This note concerns the DUF190 domain-containing protein from Gammaproteobacteria and antibody Fv variants modelled against it. Every structure and every outcome reported here was computed, and none was measured in an experiment.

Target sequence: MKRETVSVVRIYLRESEHLLHRIEKLLREEGKVAGLTVLRAVEGFTGQGEKHSAFLLDLSLDLPLVIEFFDSPERVEQLLALLTAHFDLPHIITWSADRVSA

Starting Fv, the first current lead, with heavy and light chains each numbered sequentially from their first residue: VH: QVQLQQSGAELMKPGASVKISCKATGYTSTNNLMEWVKQRPGHGLEWIGEILLVFAITNYNEKFKGKATFTADTSSNTAYMQLSSLTSEDSAVYYCARNTNVRGRRIFYWGQGTSVTVSS VL: DIKMTQSPSSMYASLGERVTITCKASQDIDYELSWFQQKPGKSPKTLIYRADKLLDGVPSRFSGSGSGQDYSLTISSLEYEDMGIYYCLQRYEVRGTFGSGTKLEIK

Folding the sequences together gives this model.
Amino acid sequence: MKRETVSVVRIYLRESEHLLHRIEKLLREEGKVAGLTVLRAVEGFTGQGEKHSAFLLDLSLDLPLVIEFFDSPERVEQLLALLTAHFDLPHIITWSADRVSA
Amino acid sequence: QVQLQQSGAELMKPGASVKISCKATGYTSTNNLMEWVKQRPGHGLEWIGEILLVFAITNYNEKFKGKATFTADTSSNTAYMQLSSLTSEDSAVYYCARNTNVRGRRIFYWGQGTSVTVSS
Amino acid sequence: DIKMTQSPSSMYASLGERVTITCKASQDIDYELSWFQQKPGKSPKTLIYRADKLLDGVPSRFSGSGSGQDYSLTISSLEYEDMGIYYCLQRYEVRGTFGSGTKLEIK
Repeated sequence: MKRETVSVVRIYLRESEHLLHRIEKLLREEGKVAGLTVLRAVEGFTGQGEKHSAFLLDLSLDLPLVIEFFDSPERVEQLLALLTAHFDLPHIITWSADRVSA
Repeated sequence: QVQLQQSGAELMKPGASVKISCKATGYTSTNNLMEWVKQRPGHGLEWIGEILLVFAITNYNEKFKGKATFTADTSSNTAYMQLSSLTSEDSAVYYCARNTNVRGRRIFYWGQGTSVTVSS
Repeated sequence: DIKMTQSPSSMYASLGERVTITCKASQDIDYELSWFQQKPGKSPKTLIYRADKLLDGVPSRFSGSGSGQDYSLTISSLEYEDMGIYYCLQRYEVRGTFGSGTKLEIK
């Protein structure tokens, strides 16, 4: 059993067909990420913003979205530099984790 | 104020290579892109590509792949563009531009330009 | 890739005249457009970022507008120092593309 230290990245943003597509394209083409996962929130808010909800009636245009990926700490530092050079992303968090493989 | 100083004009023979430098001075952020732009007389501005200076991550316009190569020296805050296999079509003024992003304020600071002339 | 159609290619205008230059993108670029001025014999200079944000130190007679595919640069009252070539640039995609330029000349 093999344990490798990785950094996990989450990017919190409001749903935008432009921004999600542009981030994915940057990470794929320039960052050469192996993959990422997009999580769609049911509900969320920022500290001073209005509450955003996926609930009902086409009121979900700004739904909370989370883009998640992980890689070695070195690769994550490169990807974060690339992302912040191209986009204004004020809600990025990272944490250290172990990747387990057989 | 970011200021960009480019290397001087070059007179080159066909088939040669040339390396243009672009040194940034002044206050700068840690996440800056350096852009390279070509301007031929009568042809306007054409984007060649970019380099993320801190990690030397590059992206090229497909048209310039194999023609242009970007490198950077982070200790001297200097970016380089090498143009290979020069032809008369490469005669132009080449600009570097620092593409800064400070909390959503995306501002371009331009170098003075480097003239490259390719003669037979 | 994203084509930027800039018009007019050149124009003459009088001092004090209102001048408008347009750029049309081949797709929605979500305000990711900058305007540059290149005075004769000089390098380009940034005027506007994100379609309508005026850079500090740029005269207030310059303004930008637009959304989606259609963007404009306006000079409310033309002055002699405004002569030059104006370019738009989209950076919605990493591969940026410039408009073909507008040469502005004073009568």

### Variant 1: heavy V54I

Heavy V54I, in CDR-H2, was computed to be neutral, and the current lead stayed as it was. Val54 only grazed the target's Ala81, and Ile54 did the same. The edit added a little hydrophobic bulk at the margin of the interface, which probably explains why so little changed.

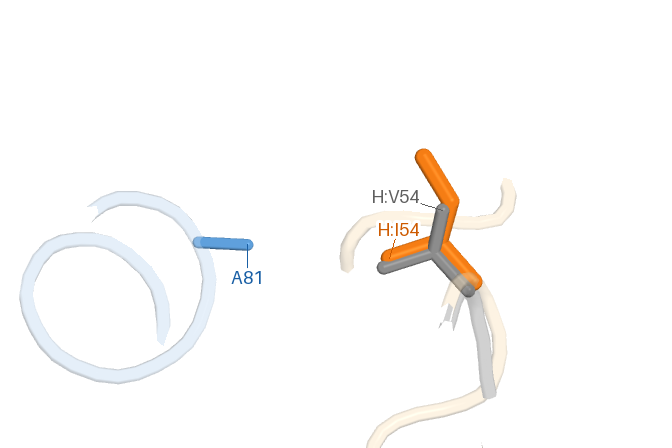
Heavy V54I beside the target's Ala81, with the old side chain in gray, the new one in orange and the target residue in blue. Dashes in these pictures mark polar contacts in a single prediction; only those that persist from model to model count as bonds in the text.

### Variant 2: light V94I

Light V94I, in CDR-L3, was predicted to leave binding about the same, so the current lead was retained. Val94 packed against the target's Glu30 and His86. Ile94 kept both contacts and added Leu26, a natural partner for a larger hydrophobic side chain. Heavy Glu50 also no longer sat close to the like-charged Glu30 of the target. Neither change translated into a computed gain.

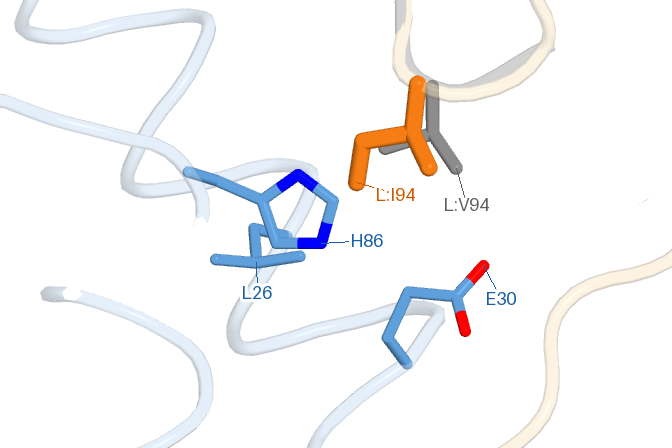
Light V94I with the target's Leu26, Glu30 and His86.

### Variant 3: heavy N32Y and light V94L

Heavy N32Y, in CDR-H1, combined with light V94L, in CDR-L3, was computed to be neutral; neither edit was carried forward. Position 32 had no lasting contact with the target as Asn or as Tyr. Leu94 exchanged the packing on His86 for packing on Lys25 and Leu26, while keeping Glu30. The hydrogen bond from heavy Asn31 to the target's Thr84 disappeared, and this loss may have offset the new packing.

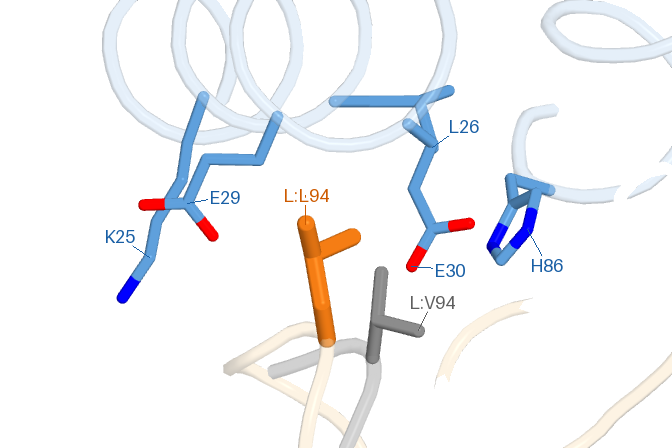
Light V94L with the target's Lys25, Leu26, Glu29, Glu30 and His86.

### Variant 4: heavy R103K and light Y92R

Heavy R103K, in CDR-H3, together with light Y92R, in CDR-L3, was predicted to diminish binding, and the current lead stood. Lys103 made the same faint contact with the target's Asp88 as Arg103 had. Light Tyr92 had hydrogen-bonded to His18, packed on His18 and Arg22, and paired through its backbone with Arg22. Arg92 kept the backbone bond and the packing on Arg22, but lost His18 and brought two positive charges together. That repulsion is a likely contributor, although the pair was not separated.

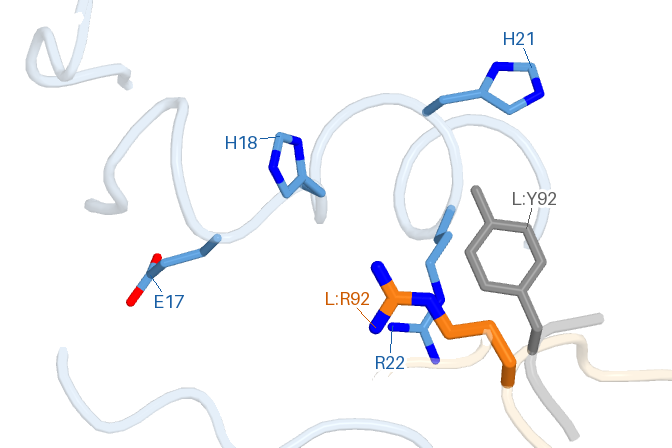
Light Y92R with the target's Glu17, His18, His21 and Arg22.

### Variant 5: heavy R106I

Heavy R106I, in CDR-H3, was computed to be neutral, and the current lead was unchanged. Arg106 had hydrogen-bonded to the backbone of the target's Ala85 and His86 and packed on His86; Ile106 made no lasting contact at all. Light Val94 also lost its packing on Glu30. The contacts do not explain why losing so much cost so little.

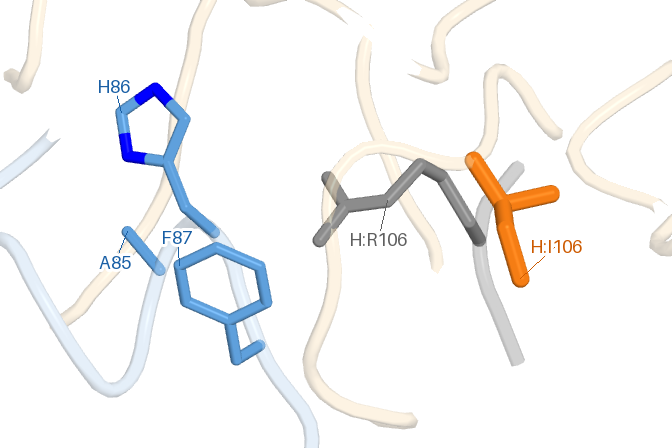
Heavy R106I with the target's Ala85, His86 and Phe87.

### Variant 6: heavy N101T and light Y92M

Heavy N101T, in CDR-H3, with light Y92M, in CDR-L3, was computed to be unfavorable, and both edits were dropped. Asn101 had hydrogen-bonded to the backbone of the target's Thr84 and Phe87, whereas Thr101 held no steady contact. Met92 still packed on His18 and Arg22 but lost both hydrogen bonds of Tyr92, consistent with its nonpolar side chain being a poorer match for His18. Heavy Arg106 lost its contacts too. The two edits cannot be weighed separately.

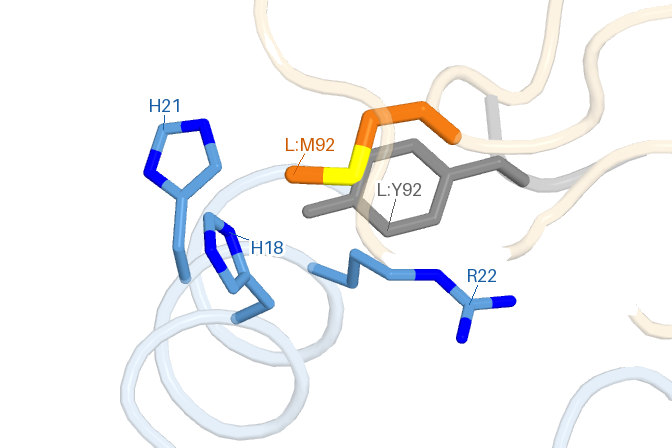
Light Y92M with the target's His18, His21 and Arg22.

### Variant 7: heavy E50T and light Y92N

Heavy E50T, in CDR-H2, and light Y92N, in CDR-L3, were together predicted to diminish binding, leaving the current lead in place. Glu50 had hydrogen-bonded to the target's His86 while lying near the like-charged Glu30; Thr50 did neither. Asn92 kept the backbone hydrogen bond and packing at Arg22 but no longer reached His18. The smaller, non-aromatic side chain may have been part of the problem, though the shared test leaves this open.

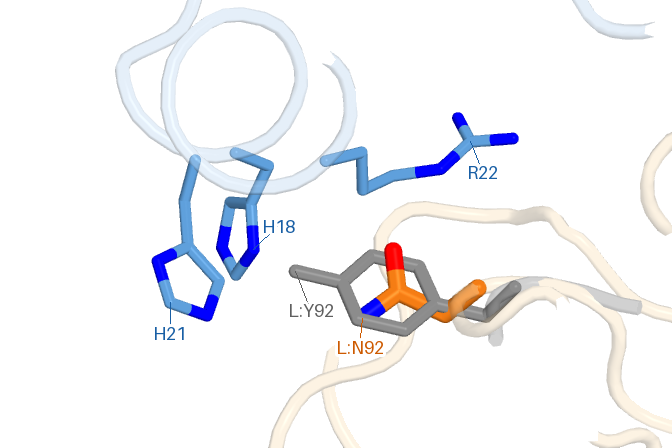
Light Y92N with the target's His18, His21 and Arg22.

### Variant 8: heavy L33W

Heavy L33W, in CDR-H1, was predicted to diminish binding greatly, and the current lead was kept. Leu33 had packed on the target's Ala85 and His86. With Trp33 the model no longer settled on a trustworthy arrangement of the complex, so no new contacts can be read. Trp is much larger than Leu, and its bulk was probably poorly tolerated here.

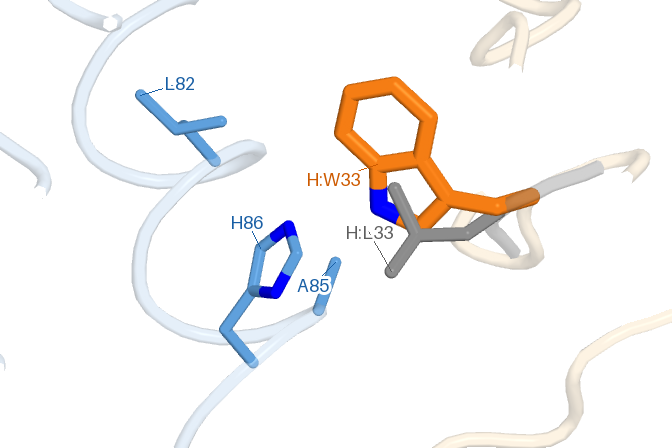
Heavy L33W with the target's Leu82, Ala85 and His86.

### Variant 9: light E93D

Light E93D, in CDR-L3, was computed to be favorable and was carried forward, so the current lead now had light Asp93. The salt bridge with the target's Lys25 survived the edit. Around it, light Val94 gained packing on Lys25 and Leu26 while losing His86, and light Arg95 formed a salt bridge with Glu29. The shorter acid kept the needed charge, and the gain may have come from these neighboring contacts.

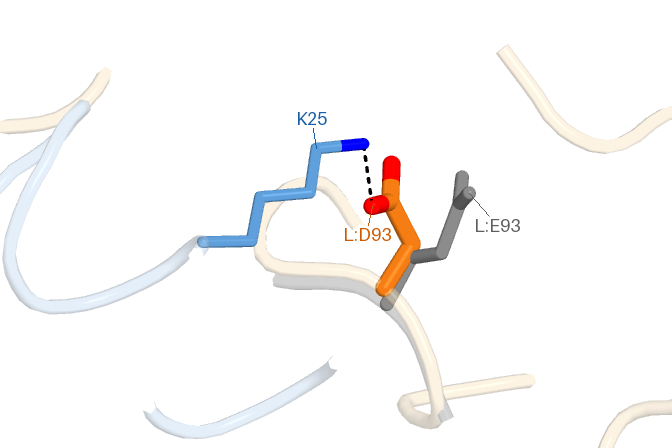
Light E93D with the target's Lys25.

### Variant 10: light Y92T

Light Y92T, in CDR-L3, was computed to be unfavorable when tested alone, and the current lead kept Tyr92. In that lead, Tyr92 hydrogen-bonded to the target's His18, packed on His18, His21 and Arg22, and paired through its backbone with Arg22. Thr92 retained only the Arg22 contacts, and light Arg91 lost its own backbone hydrogen bond to Arg22. Thr is small and has no aromatic ring, which likely explains the lost histidine contacts.

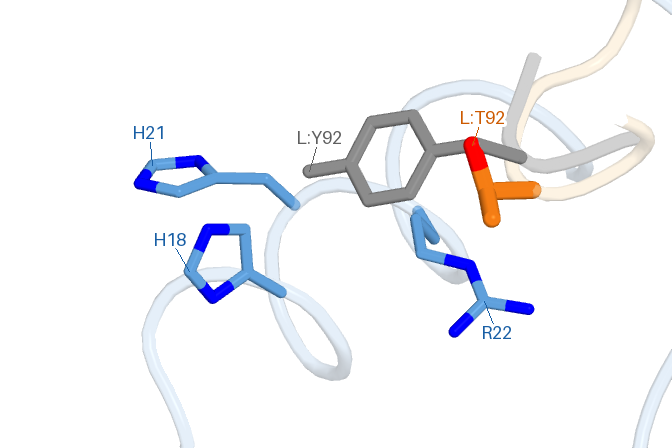
Light Y92T with the target's His18, His21 and Arg22.

### Variant 11: heavy V54W and heavy N101T

Heavy V54W, in CDR-H2, paired with heavy N101T, in CDR-H3, was predicted to diminish binding by a wide margin; neither was adopted. Trp54 lost even the glancing contact with the target's Ala81. Thr101 replaced two backbone hydrogen bonds with faint touches on Thr84, Ala85 and Asp88. Heavy Arg106 came near the like-charged Arg22, and the light Arg95 salt bridge with Glu29 was lost. This repulsion may have contributed, but the share of each edit is unknown.

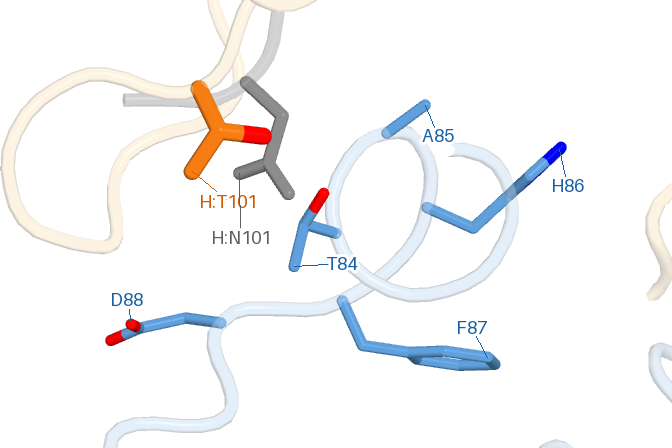
Heavy N101T with the target's Thr84, Ala85, His86, Phe87 and Asp88.

### Variant 12: heavy L33F and heavy G104R

Heavy L33F, in CDR-H1, with heavy G104R, in CDR-H3, was computed to be unfavorable, and the current lead remained. The new side chains looked productive: Phe33 packed on the target's Leu82 as well as Ala85 and His86, and Arg104 formed a salt bridge with Asp88. However, heavy Glu50 lost its hydrogen bond to His86, and heavy Asn101 exchanged its bonds to the backbone of Thr84 and Phe87 for one to His86. The added bulk may have disturbed these polar contacts.

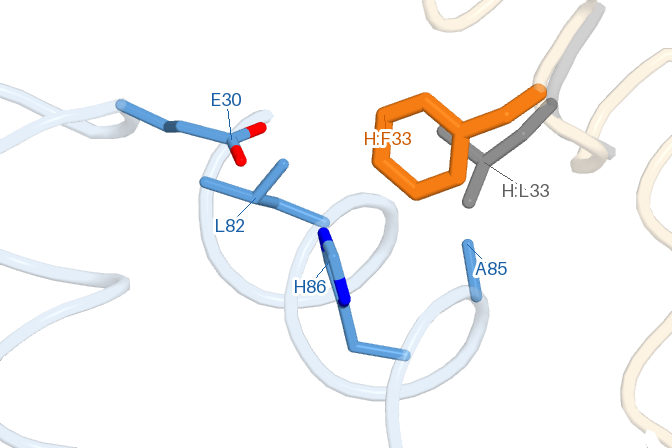
Heavy L33F with the target's Glu30, Leu82, Ala85 and His86.

### Variant 13: heavy G104A and light Y92K

Heavy G104A, in CDR-H3, and light Y92K, in CDR-L3, were jointly predicted to diminish binding severely, so the current lead held. Ala104 grazed the target's Asp88 much as Gly104 had. Lys92 kept the backbone bond and packing at Arg22 but lost His18 and His21, and light Asp28 lost His18 as well. A positive side chain beside Arg22 is a plausible liability, although the edits were not tested apart.

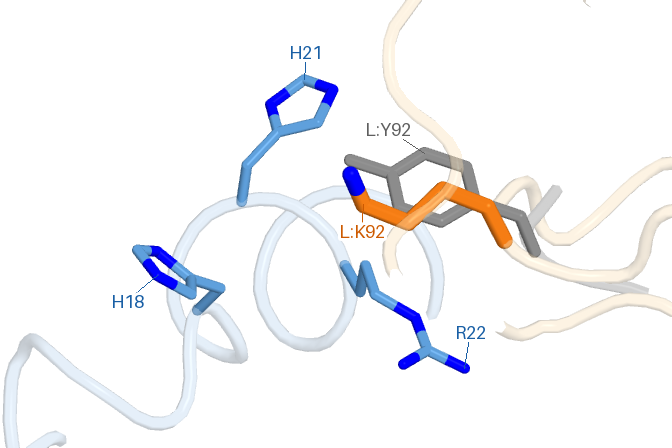
Light Y92K with the target's His18, His21 and Arg22.

### Variant 14: heavy F55Y and heavy N101L

Heavy F55Y, in CDR-H2, with heavy N101L, in CDR-H3, was predicted to boost binding. Both edits were carried forward, joining light Asp93 in the current lead. Tyr55 packed on the target's Glu77, Gln78 and Ala81, just as Phe55 had. Leu101 gave up the hydrogen bonds to the backbone of Thr84 and Phe87 and packed on Phe87 and Asp88, while the backbone of heavy Gly104 gained a hydrogen bond to Asp88. Hydrophobic packing on Phe87 may have helped, but the pair shares the credit.

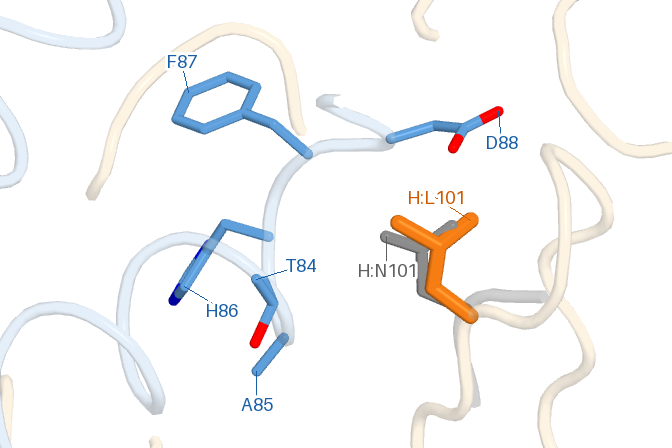
Heavy N101L with the target's Thr84, Ala85, His86, Phe87 and Asp88.

### Variant 15: heavy L52Y and light R91E

Heavy L52Y, in CDR-H2, together with light R91E, in CDR-L3, was computed to be strongly unfavorable, and the current lead was retained. Leu52 had packed on the target's Ala81 and Leu82; Tyr52 kept Ala81 but exchanged Leu82 for Ala85. Glu91 preserved the backbone hydrogen bond to Arg22. A larger, more polar side chain may suit this hydrophobic patch less well, but the contacts do not account for so large a drop.

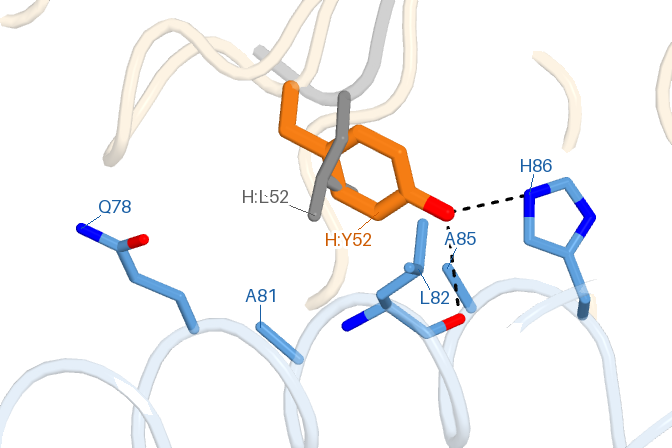
Heavy L52Y with the target's Gln78, Ala81, Leu82, Ala85 and His86.

### Variant 16: heavy Y55W and light Y92H

Heavy Y55W, in CDR-H2, and light Y92H, in CDR-L3, were together predicted to diminish binding, and neither entered the current lead. Trp55 kept the target's Gln78 but lost Glu77 and Ala81. His92 held on to Arg22 alone, and light Asp28 lost its contacts with His18. A new hydrogen bond from heavy Asn59 to Glu30 did not compensate. Being aromatic was evidently not enough for His92 to replace the contacts of Tyr92.

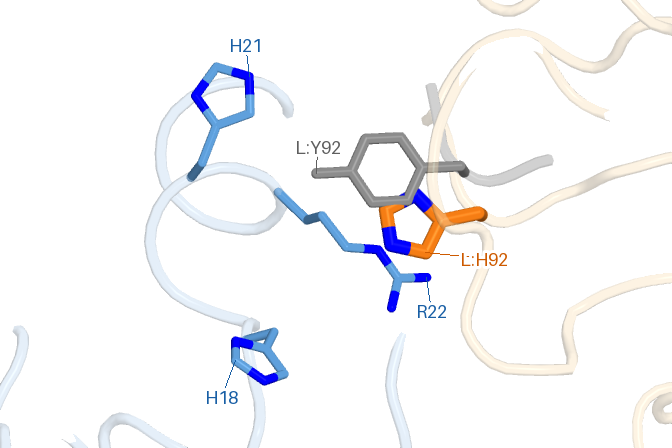
Light Y92H with the target's His18, His21 and Arg22.

### Variant 17: heavy R103N and light G96S

Heavy R103N, in CDR-H3, with light G96S, in CDR-L3, was computed to be unfavorable, leaving the current lead intact. Arg103 had made a slight contact with the target's Asp88, and Asn103 made none. Position 96 was away from steady contact before and after. The backbone hydrogen bond from heavy Gly104 to Asp88 was also lost. Removing a positive charge near Asp88 may have mattered, though the edits were not separated.

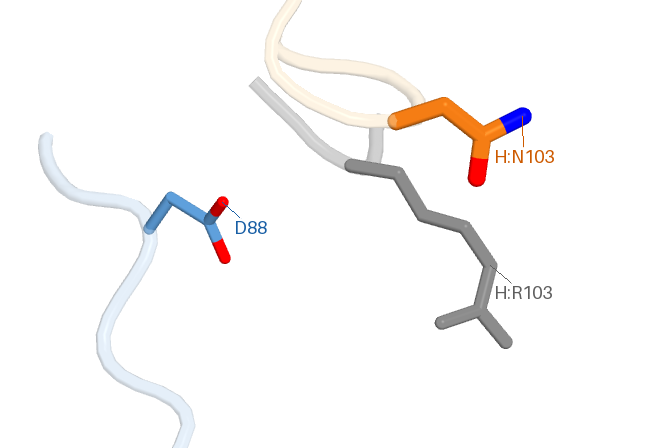
Heavy R103N with the target's Asp88.

### Variant 18: heavy I57L and heavy L101Y

Heavy I57L, in CDR-H2, with heavy L101Y, in CDR-H3, was predicted to diminish binding, and the current lead was kept. Ile57 had packed on the target's Glu30 and Gln78, which Leu57 only skimmed. Tyr101 gained packing on His86 and a backbone-to-backbone hydrogen bond with Ala85, and kept Phe87 and Asp88. Yet heavy Gly104 lost its bond to Asp88, and heavy Arg106 lost one to the backbone of Ala85. The larger, more polar Tyr may have upset this loop.

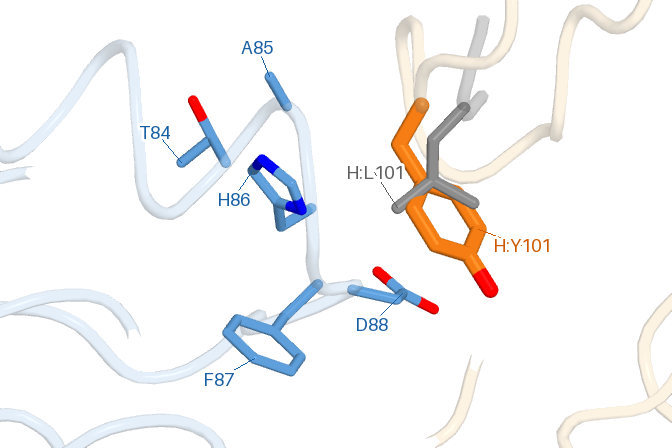
Heavy L101Y with the target's Thr84, Ala85, His86, Phe87 and Asp88.

### Final design and lessons

The overall best design was the lead from variant 14, which carried light E93D, heavy F55Y and heavy N101L. It was computed to be better than the starting Fv, with moderate confidence in its modelled interface.

Final Fv: VH: QVQLQQSGAELMKPGASVKISCKATGYTSTNNLMEWVKQRPGHGLEWIGEILLVYAITNYNEKFKGKATFTADTSSNTAYMQLSSLTSEDSAVYYCARNTLVRGRRIFYWGQGTSVTVSS VL: DIKMTQSPSSMYASLGERVTITCKASQDIDYELSWFQQKPGKSPKTLIYRADKLLDGVPSRFSGSGSGQDYSLTISSLEYEDMGIYYCLQRYDVRGTFGSGTKLEIK

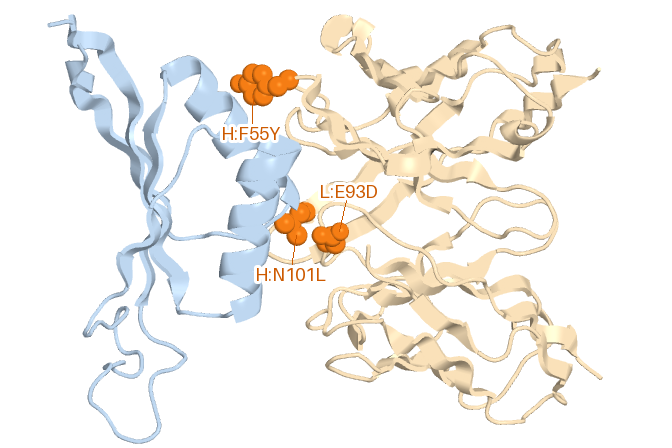
The whole final complex, with the target in pale blue, the binder in pale orange and the side chains that differ from the start as orange spheres.

The predictions most consistently favored Tyr at light 92, where it met the target's His18, His21 and Arg22. All six replacements accompanied a predicted loss, but only Thr was tested alone. Positive side chains there deserve particular caution because of Arg22. Next to it, light 93 favored a short acid facing Lys25, while light 94 tolerated Val, Ile or Leu.

On the heavy chain, position 33 favored Leu against Ala85 and His86. Trp was strongly disfavored, and Phe also fared poorly, though only alongside G104R. Leu52 and Ile57 packed on the helical surface, and their replacements appeared only in losing pairs. Tyr55 and Leu101 were favored together, with Leu101 offering hydrophobic contact to Phe87; their separate contributions remain unknown. A positive charge at heavy 103, near Asp88, seems worth keeping, on weaker evidence.

Modelled contacts alone were an imperfect guide. Heavy Arg106 could lose its hydrogen bonds without a predicted cost in the starting Fv, while the new salt bridge of Arg104 came in a losing pair. Overall, the predictions favor a binder with an aromatic, hydrogen-bonding Tyr at the His18 and Arg22 end, acids facing Lys25 and Arg22, and compact hydrophobic side chains along Ala81, Leu82, Ala85 and Phe87. They advise against oversized aromatics at heavy 33 and against added positive charge beside Arg22.